Scientist: What is the target, and where on it does the binder sit?

Colleague: It is a RelE/ParE family toxin from Campylobacterales, the toxin half of a bacterial toxin-antitoxin pair. The site is a strand surface with greasy residues at its center and charged ones around it, bordered by loops.

Scientist: These are the two chains we start from, the second being an 89-residue helical minibinder.
Target: MYRLEIADYAKSIIAKQNPKNQRLLQSKLDDLEQGNFSGDKALKGRHKGKFRKRAGDFRIIYLKSEEVLLVCVIHIGHRKDIYKD
Starting binder: SIEELVDRLASALKSGESVSALSSIVTEPGKQNKDRLKAFARRAYERLKDKLSEYSDEQLMRLLFVMSQAAKDVPAFSELEDEIRKRLQ

Co-folded model of the target and the binder:
């Protein structure tokens, strides 16, 4: 079971969502906490080392360490916005 | 000395040392007393806060973990942990 660290900005995004989207995002965060990375995309280029989990219209961007069982959620954004950095 | 321990921590972060090696360095002051742990944490913050870009995300995640374990009863590393979280964003 992974410890989940969520960036403050990502928490604020979750807090702004309606209850349906909050439940969807929480379900995907629970997946990360359980070590379920199935179907997630390993990002490339300047984002190498980061991963992307799909949550409906949202994308959860995270770092993971299997060594210390830690997931850091660094960004949550709408799918069309996720390539802005 | 505290300065030597901070030197060892910086070197271990740069060289990609294991979580076990980082833990050994970070926990050593607290074995003596909590005041030494706090002094180490303050000096580590002061010397490393401007160098976090020199370390990989993986190394910084290892450090977050070992600091949280070393200070689970007393939040000695809160300032350095906050800087690492900012760096990882």

Colleague: At the start, helices 2, 4 and 5 of the binder face the target. All structures here are computed, and so is every gain or loss in binding; nothing was measured.

Scientist: Step 1 is Glu58Gln/Glu81Phe/Asp82Glu/Leu88Met. Glu58, on helix 4, sits near the target's Glu67, a like charge. On helix 5, Glu81 and Asp82 have no steady contact, and Leu88 lies against the target's Leu63. What happens?

Colleague: The set is computed to be favorable, so it becomes the reference. The binder shifts in its pose. Gln58 now hydrogen-bonds to Glu67, Phe81 covers the target's Glu5, Ile6, Ala7 and Cys72, and Met88 keeps Leu63 while its backbone bonds to Lys50. Glu82 still touches nothing steadily. Swapping a repelled charge for a neutral polar group probably helps, though the edits can't be separated.

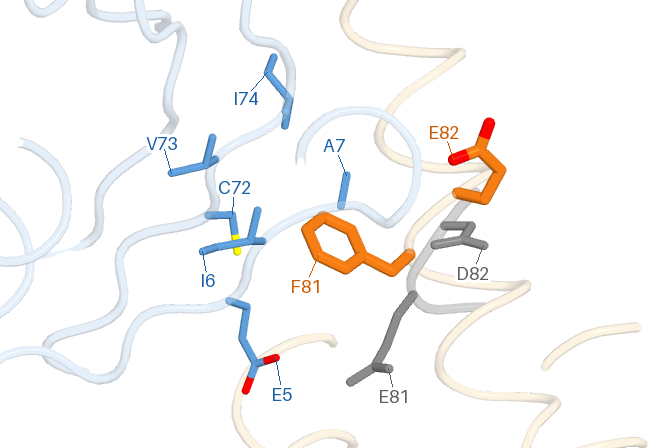
Glu81Phe and Asp82Glu near the target's Glu5, Ile6, Ala7, Cys72, Val73 and Ile74; old side chains gray, new ones orange, target residues blue. In every panel, a dashed line is a polar contact in that particular model; the text counts only contacts that most of the models share.

Scientist: Step 2 is Gln58Tyr/Arg62Lys/Phe65Leu/Gln89Ser. On helix 4, Gln58 bonds to the target's Glu67, Arg62 forms a salt bridge with that same residue, and Phe65 rests on Val68. Gln89, at the chain's end, grazes His47, Lys50, Ile74 and His75.

Colleague: This one is expected to hurt badly, and the reference stays. The binder no longer settles into a trusted pose, so there are no new contacts to read. Lys62 keeps the positive charge, so charge alone doesn't explain the loss; the smaller, non-aromatic Leu65 may contribute.

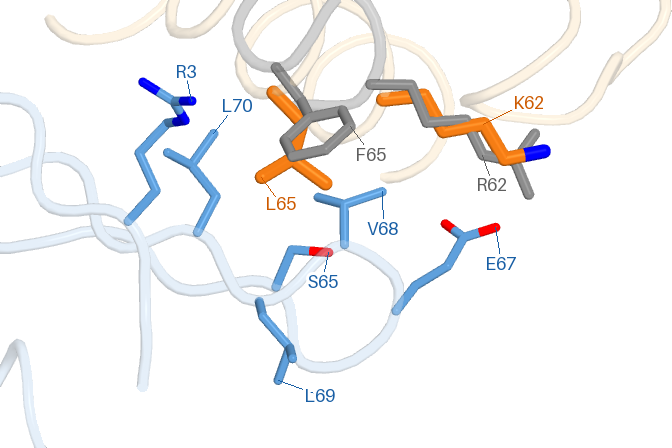
Phe65Leu and Arg62Lys, laid onto the earlier pose, near the target's Arg3, Ser65, Glu67, Val68, Leu69 and Leu70.

Scientist: Step 3, Gln58Glu/Phe81Ala, puts an acid back beside the target's Glu67 and trims the ring that covers Glu5, Ile6, Ala7 and Cys72.

Colleague: Strongly unfavorable, by the computation, and the reference is kept. Again no reliable pose emerges. Renewed repulsion and lost aromatic surface are both plausible causes, and the pair doesn't tell them apart.

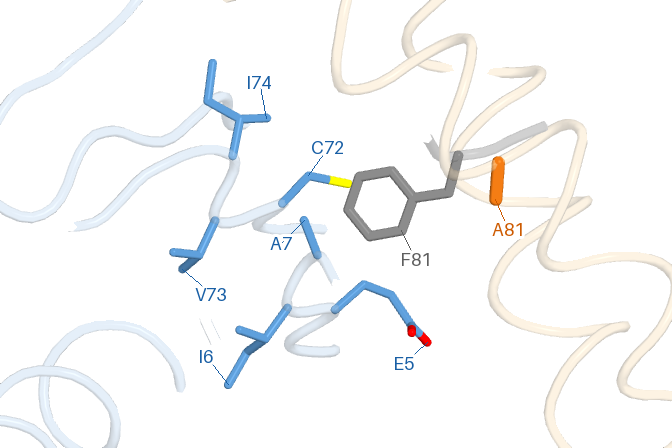
Phe81Ala, laid onto the earlier pose, near the target's Glu5, Ile6, Ala7, Cys72, Val73 and Ile74.

Scientist: In step 4 the edits are Met61Ile/Leu64Gln/Phe65Asp/Phe81Leu. Met61, mid-helix 4, covers the target's Leu63, Lys64, Ser65, Leu70 and Cys72. Leu64 skims Leu70 and Cys72, Phe65 meets Val68, and Phe81 is as before.

Colleague: The group is expected to hurt, and by a wide margin, so nothing carries forward. The predicted placement is lost. Asp65 probably matters, since it sets a charge where a greasy ring met a valine, but three other edits came with it.

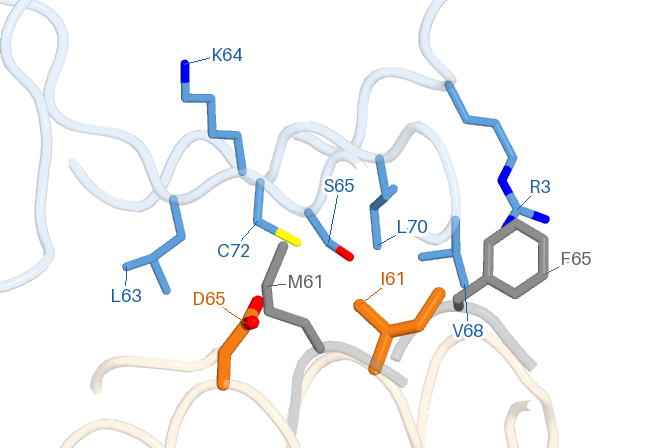
Met61Ile and Phe65Asp near the target's Arg3, Leu63, Lys64, Ser65, Val68, Leu70 and Cys72.

Scientist: Step 5 looks gentle: Phe77Leu/Arg85Lys, both on helix 5. Phe77 just reaches the target's Glu5, and Arg85 lies along Ala7 and Ile74.

Colleague: Gentle or not, it is computed to be very unfavorable, and the reference holds. No dependable pose remains. Position 85 keeps its positive charge and Phe77 had little contact to lose, so the contacts don't explain so large a drop.

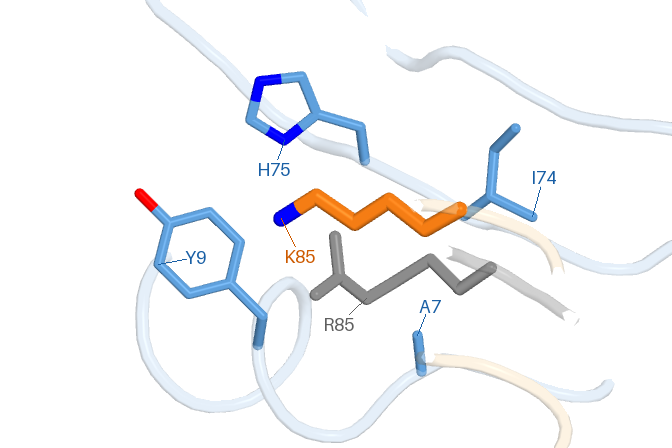
Arg85Lys near the target's Ala7, Tyr9, Ile74 and His75.

Scientist: Step 6 is Ser68Arg/Met88Trp. Ser68, on helix 4, touches the target's Glu5. Met88 lies on Leu63, with its backbone bonded to Lys50.

Colleague: That pair is expected to help, and it becomes the new reference. Arg68 forms a salt bridge with Glu5, despite also lying close to the target's Arg3. Trp88 spreads over Leu43, His47, Lys50, Ile61, Ile74, His75, Ile82 and Tyr83, and the binder's Asp57 gains a salt bridge with Lys50. The broad aromatic surface likely suits this greasy, ring-rich pocket, though Arg68 may share the credit.

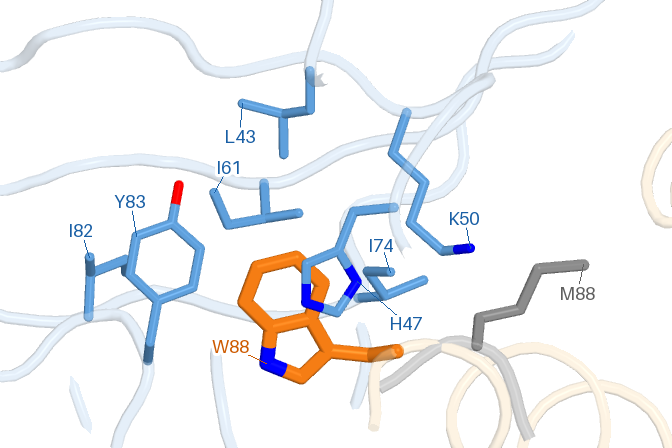
Met88Trp near the target's Leu43, His47, Lys50, Ile61, Ile74, Ile82 and Tyr83.

Scientist: Step 7 pairs Met61Leu with Gln89Glu. Met61 still covers Leu63, Lys64, Ser65, Leu70 and Cys72, while Gln89 now rests on the target's Asp85.

Colleague: Computed to be favorable, and by a large margin, so both edits join the reference. Leu61 touches the same five residues as Met61 did. The backbone at Glu89 bonds to the target's Arg46, and the binder's Gln69 gains a bond to Arg3. Moving an acid away from Asp85 and toward Arg46 makes sense, but these contacts only partly account for the size of the gain.

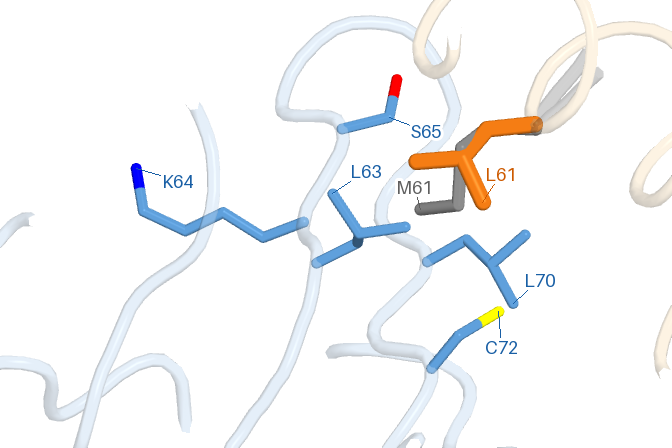
Met61Leu near the target's Leu63, Lys64, Ser65, Leu70 and Cys72.

Scientist: Step 8, Asp57Leu/Glu89Arg, removes two acids. Asp57 has its salt bridge with the target's Lys50 and touches Leu63; Glu89 has the backbone bond to Arg46.

Colleague: It is expected to hurt a great deal, and the reference stands. A pose does survive: Leu57 lies on Gly49 and Leu63, and the backbone at position 89 bonds to Lys50 instead. The likely cost is losing negative charge beside a basic stretch of the target.

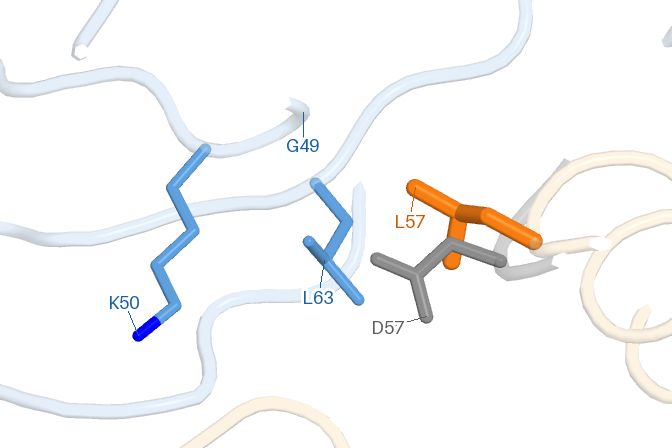
Asp57Leu near the target's Gly49, Lys50 and Leu63.

Scientist: Step 9 is Glu17Arg/Val19Ile/Leu64Tyr/Arg87Lys, all at light contacts. Glu17 and Val19 skim the target's Glu67, Val19 also Val68; Leu64 skims Leu70 and Cys72, and Arg87 skims Lys50.

Colleague: Light contacts, yet the computed effect is heavily unfavorable, and the reference is unchanged. The model finds no convincing pose. Such slight contacts don't explain the fall, and no single edit can be blamed.

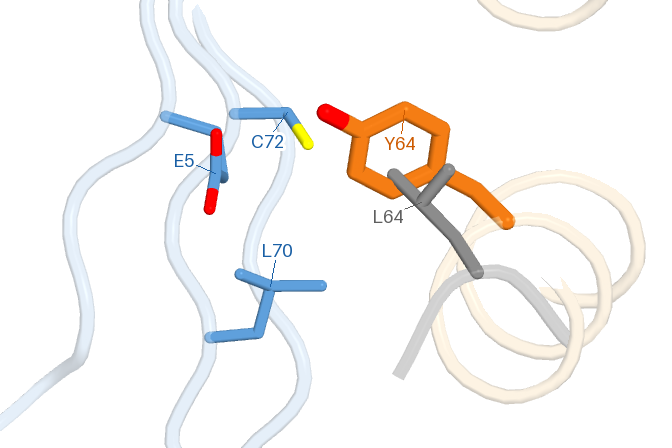
Leu64Tyr near the target's Glu5, Leu70 and Cys72.

Scientist: Step 10 is Glu17Ser/Trp88Met. Glu17 grazes Glu67, and Trp88 now covers Leu43, His47, Lys50, Ile61, Ile74, His75 and Tyr83.

Colleague: Expected to hurt severely; the reference remains. Met88 returns to Leu63 and a backbone bond with Lys50, leaving most of the pocket uncovered, and Ser17 touches nothing steadily. Asp57 loses Lys50, and Gln69 loses Arg3. The missing aromatic surface is the likely reason.

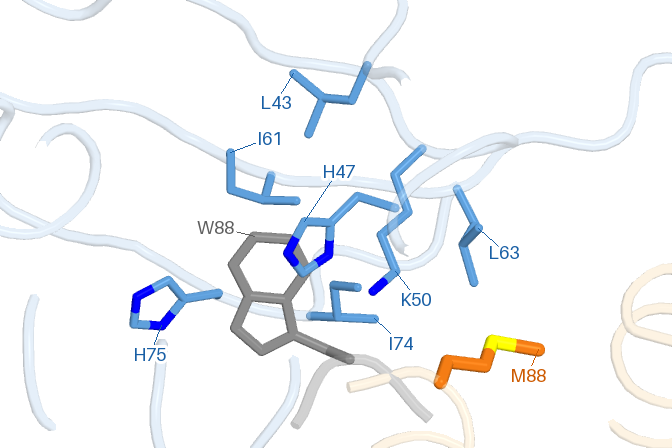
Trp88Met near the target's Leu43, His47, Lys50, Ile61, Leu63, Ile74 and His75.

Scientist: Step 11 changes four contact residues: Asp57Pro/Phe65Trp/Phe81Ser/Trp88Lys. Asp57 and Trp88 are as described, Phe65 now touches Arg3 and Val68, and Phe81 still covers Glu5, Ile6, Ala7 and Cys72.

Colleague: The computation calls this very unfavorable, and the reference stays put. The pose falls apart. Proline in a helix is a plausible culprit, since it tends to break one, but any of the four could contribute.

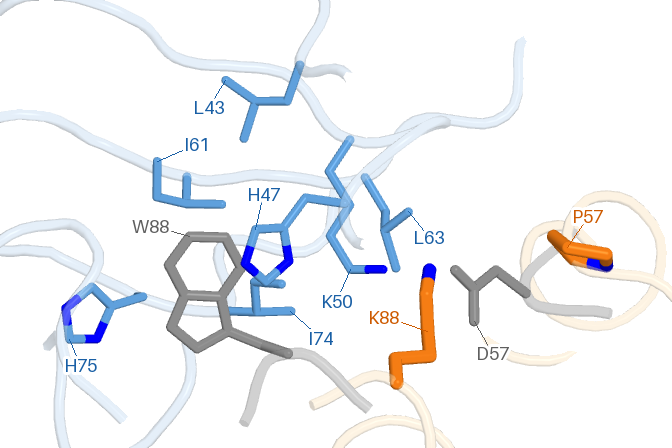
Trp88Lys and Asp57Pro, laid onto the earlier pose, near the target's Leu43, His47, Lys50, Ile61, Leu63, Ile74 and His75.

Scientist: Step 12 tries Trp88Met again, now with Val19Ala. Val19, on helix 2, lightly meets the target's Glu67 and Val68.

Colleague: It is again expected to hurt badly, so the reference is kept. Met88 reaches only Leu63 and Ile74, plus the backbone bond to Lys50. Ala19 stays on Glu67 and bonds to it through its backbone, while Gln69 loses Arg3 and Lys72 loses its salt bridge with Glu5. Lost aromatic cover at 88 fits once more.

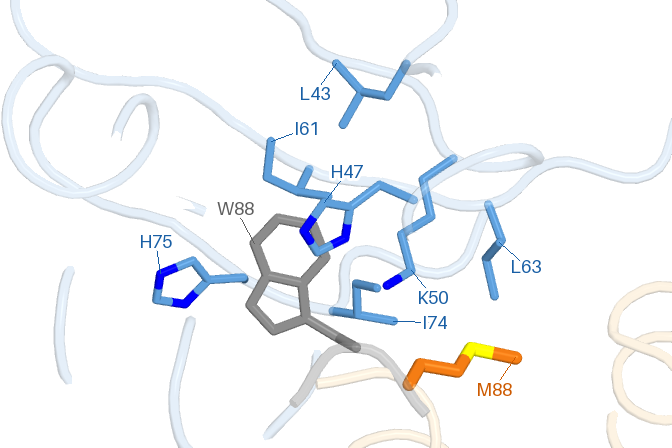
Trp88Met near the target's Leu43, His47, Lys50, Ile61, Leu63, Ile74 and His75.

Scientist: Step 13 is Leu61Val/Arg68Tyr/Gln69Val/Trp88Glu. That touches the central leucine, the Arg68 bridge to Glu5, the Gln69 bond to Arg3, and the tryptophan.

Colleague: Far from favorable: the set is computed to be strongly unfavorable, and the reference survives. The pose shifts. Val61 keeps only Leu63, Tyr68 touches Arg3 and Leu70, and Val69 touches Val68. Glu88 does gain a salt bridge with Lys50 and a bond to His47, but that charge probably can't replace the tryptophan's wide cover.

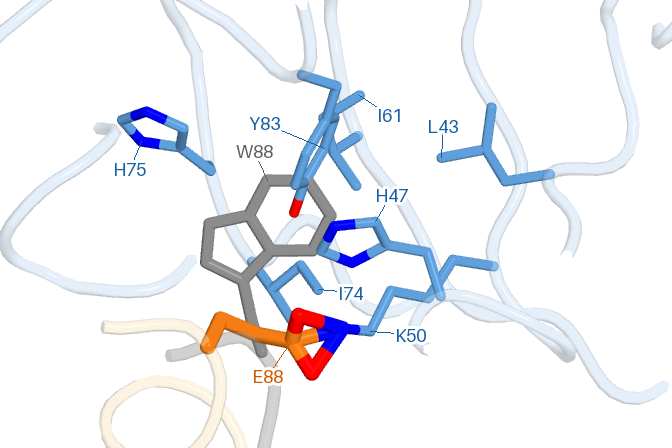
Trp88Glu near the target's Leu43, His47, Lys50, Ile61, Ile74, His75 and Tyr83.

Scientist: Step 14 moves to a loop: Gly16Pro/Glu17Ser. Gly16 has no steady contact, and Glu17 only grazes Glu67.

Colleague: The predicted change is negligible, so the reference stays. Pro16 touches nothing steadily, and Ser17 still grazes Glu67. Leu61 loses Leu63 and Gln69 loses Arg3, yet the outcome hardly moves. This loop likely tolerates change because it carries so little contact.

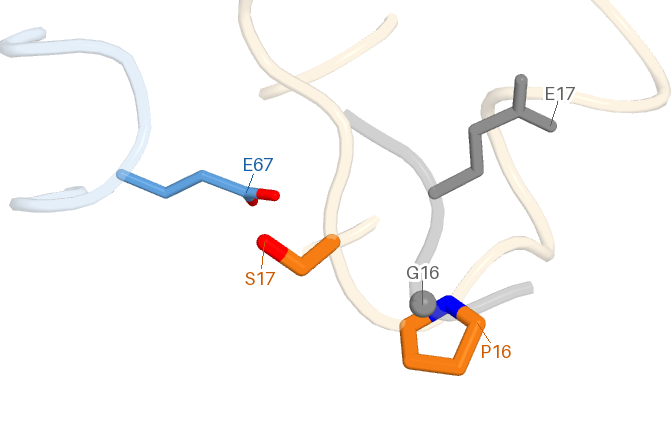
Glu17Ser and Gly16Pro near the target's Glu67.

Scientist: Step 15 is Leu61Tyr/Phe65Lys/Phe81Gln/Arg85Leu. Those residues cover the central strands, Arg3 with Val68, the Glu5 to Cys72 patch, and Ala7 with Ile74.

Colleague: Expected to hurt greatly, and nothing is carried forward. No trustworthy pose is left. Polar groups replacing two greasy rings are a likely cause, with the blame shared among four edits.

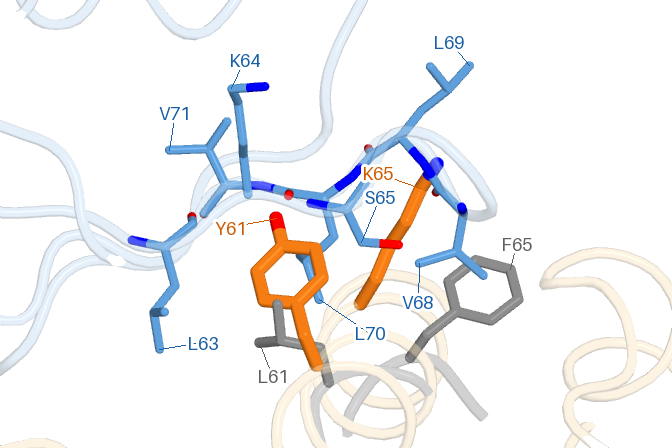
Leu61Tyr and Phe65Lys, laid onto the earlier pose, near the target's Leu63, Lys64, Ser65, Val68, Leu69, Leu70 and Val71.

Scientist: Step 16 adds positive charge: Glu17Asn/Lys72Arg/Trp88Arg/Glu89Arg. Lys72 has a salt bridge with the target's Glu5; the other three are as before.

Colleague: This is computed to be deeply unfavorable, and the reference holds. The binder loses its predicted seat. Two arginines facing the target's Lys50 and Arg46 probably invite repulsion.

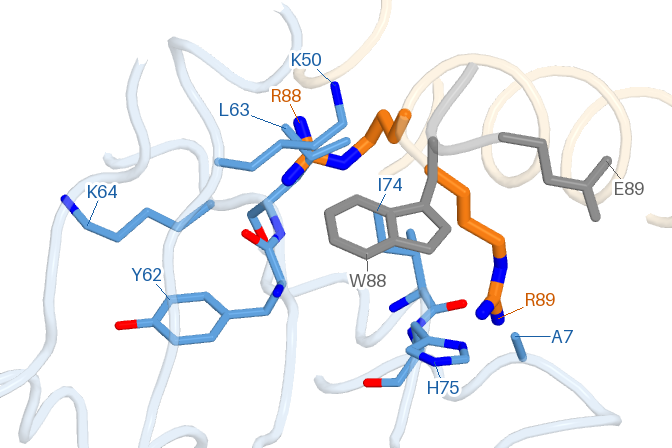
Trp88Arg and Glu89Arg, laid onto the earlier pose, near the target's Ala7, Lys50, Tyr62, Leu63, Lys64, Ile74 and His75.

Scientist: Step 17 is Gln58Trp/Phe65Leu. Gln58's side chain now bonds to the backbone of the target's Lys64, and Phe65 rests on Arg3 and Val68.

Colleague: The pair is expected to hurt sharply, and the reference is unchanged. No firm pose appears. A bulky ring replacing a compact polar side chain at 58 may be the trouble, but Phe65Leu is just as suspect.

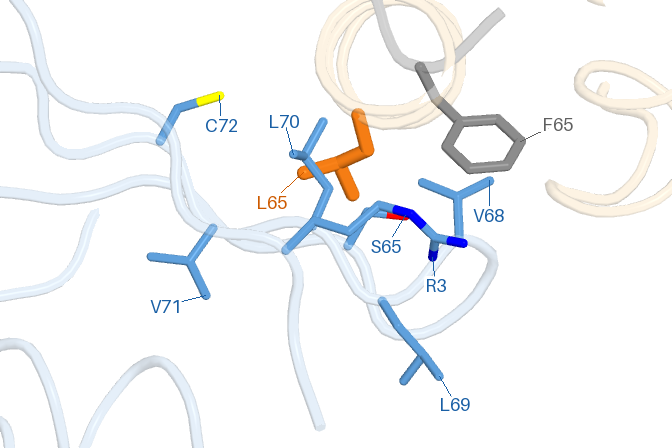
Phe65Leu, laid onto the earlier pose, near the target's Arg3, Ser65, Val68, Leu69, Leu70, Val71 and Cys72.

Scientist: So which design comes out best?

Colleague: The one from step 7, predicted to be far better than the start and with a confidently modelled interface.
Best binder: SIEELVDRLASALKSGESVSALSSIVTEPGKQNKDRLKAFARRAYERLKDKLSEYSDQQLLRLLFVMRQAAKDVPAFSELFEEIRKRWE

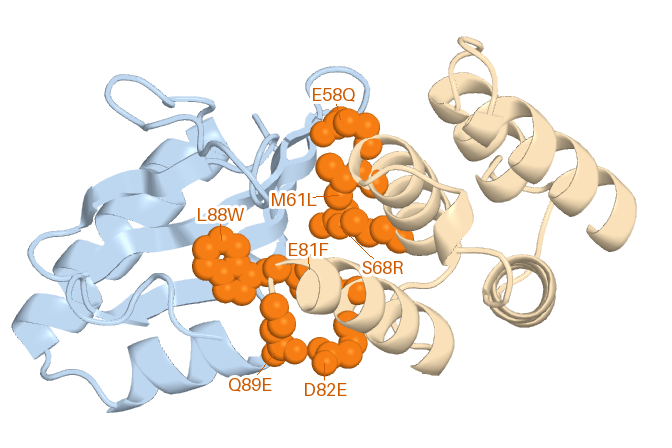
The whole final complex, target pale blue and binder pale orange, with side chains that differ from the start as orange spheres.

Scientist: What does this target want from a binder?

Colleague: The predictions favor a wide aromatic at 88, over the pocket from Leu43 to Tyr83. Methionine there does badly twice, once beside Glu17Ser, which looks harmless in step 14; lysine, glutamate and arginine also sit in failed sets. They favor phenylalanine at 81 and 65, since every replacement tried comes in a losing set, and leucine at 61 against the central strands.

Around that greasy core, charge should complement the target: Arg62 toward Glu67, Arg68 and Lys72 toward Glu5, Asp57 toward Lys50, and an acid at 89 near Arg46. A compact, neutral polar residue, glutamine, looks best at 58. What to avoid is extra positive charge near Lys50 and Arg46, an acid facing Glu67, and polar or shrunken side chains over the core. Most edits came in groups, so the case for 88 is the firmest, and the others are reasonable leanings.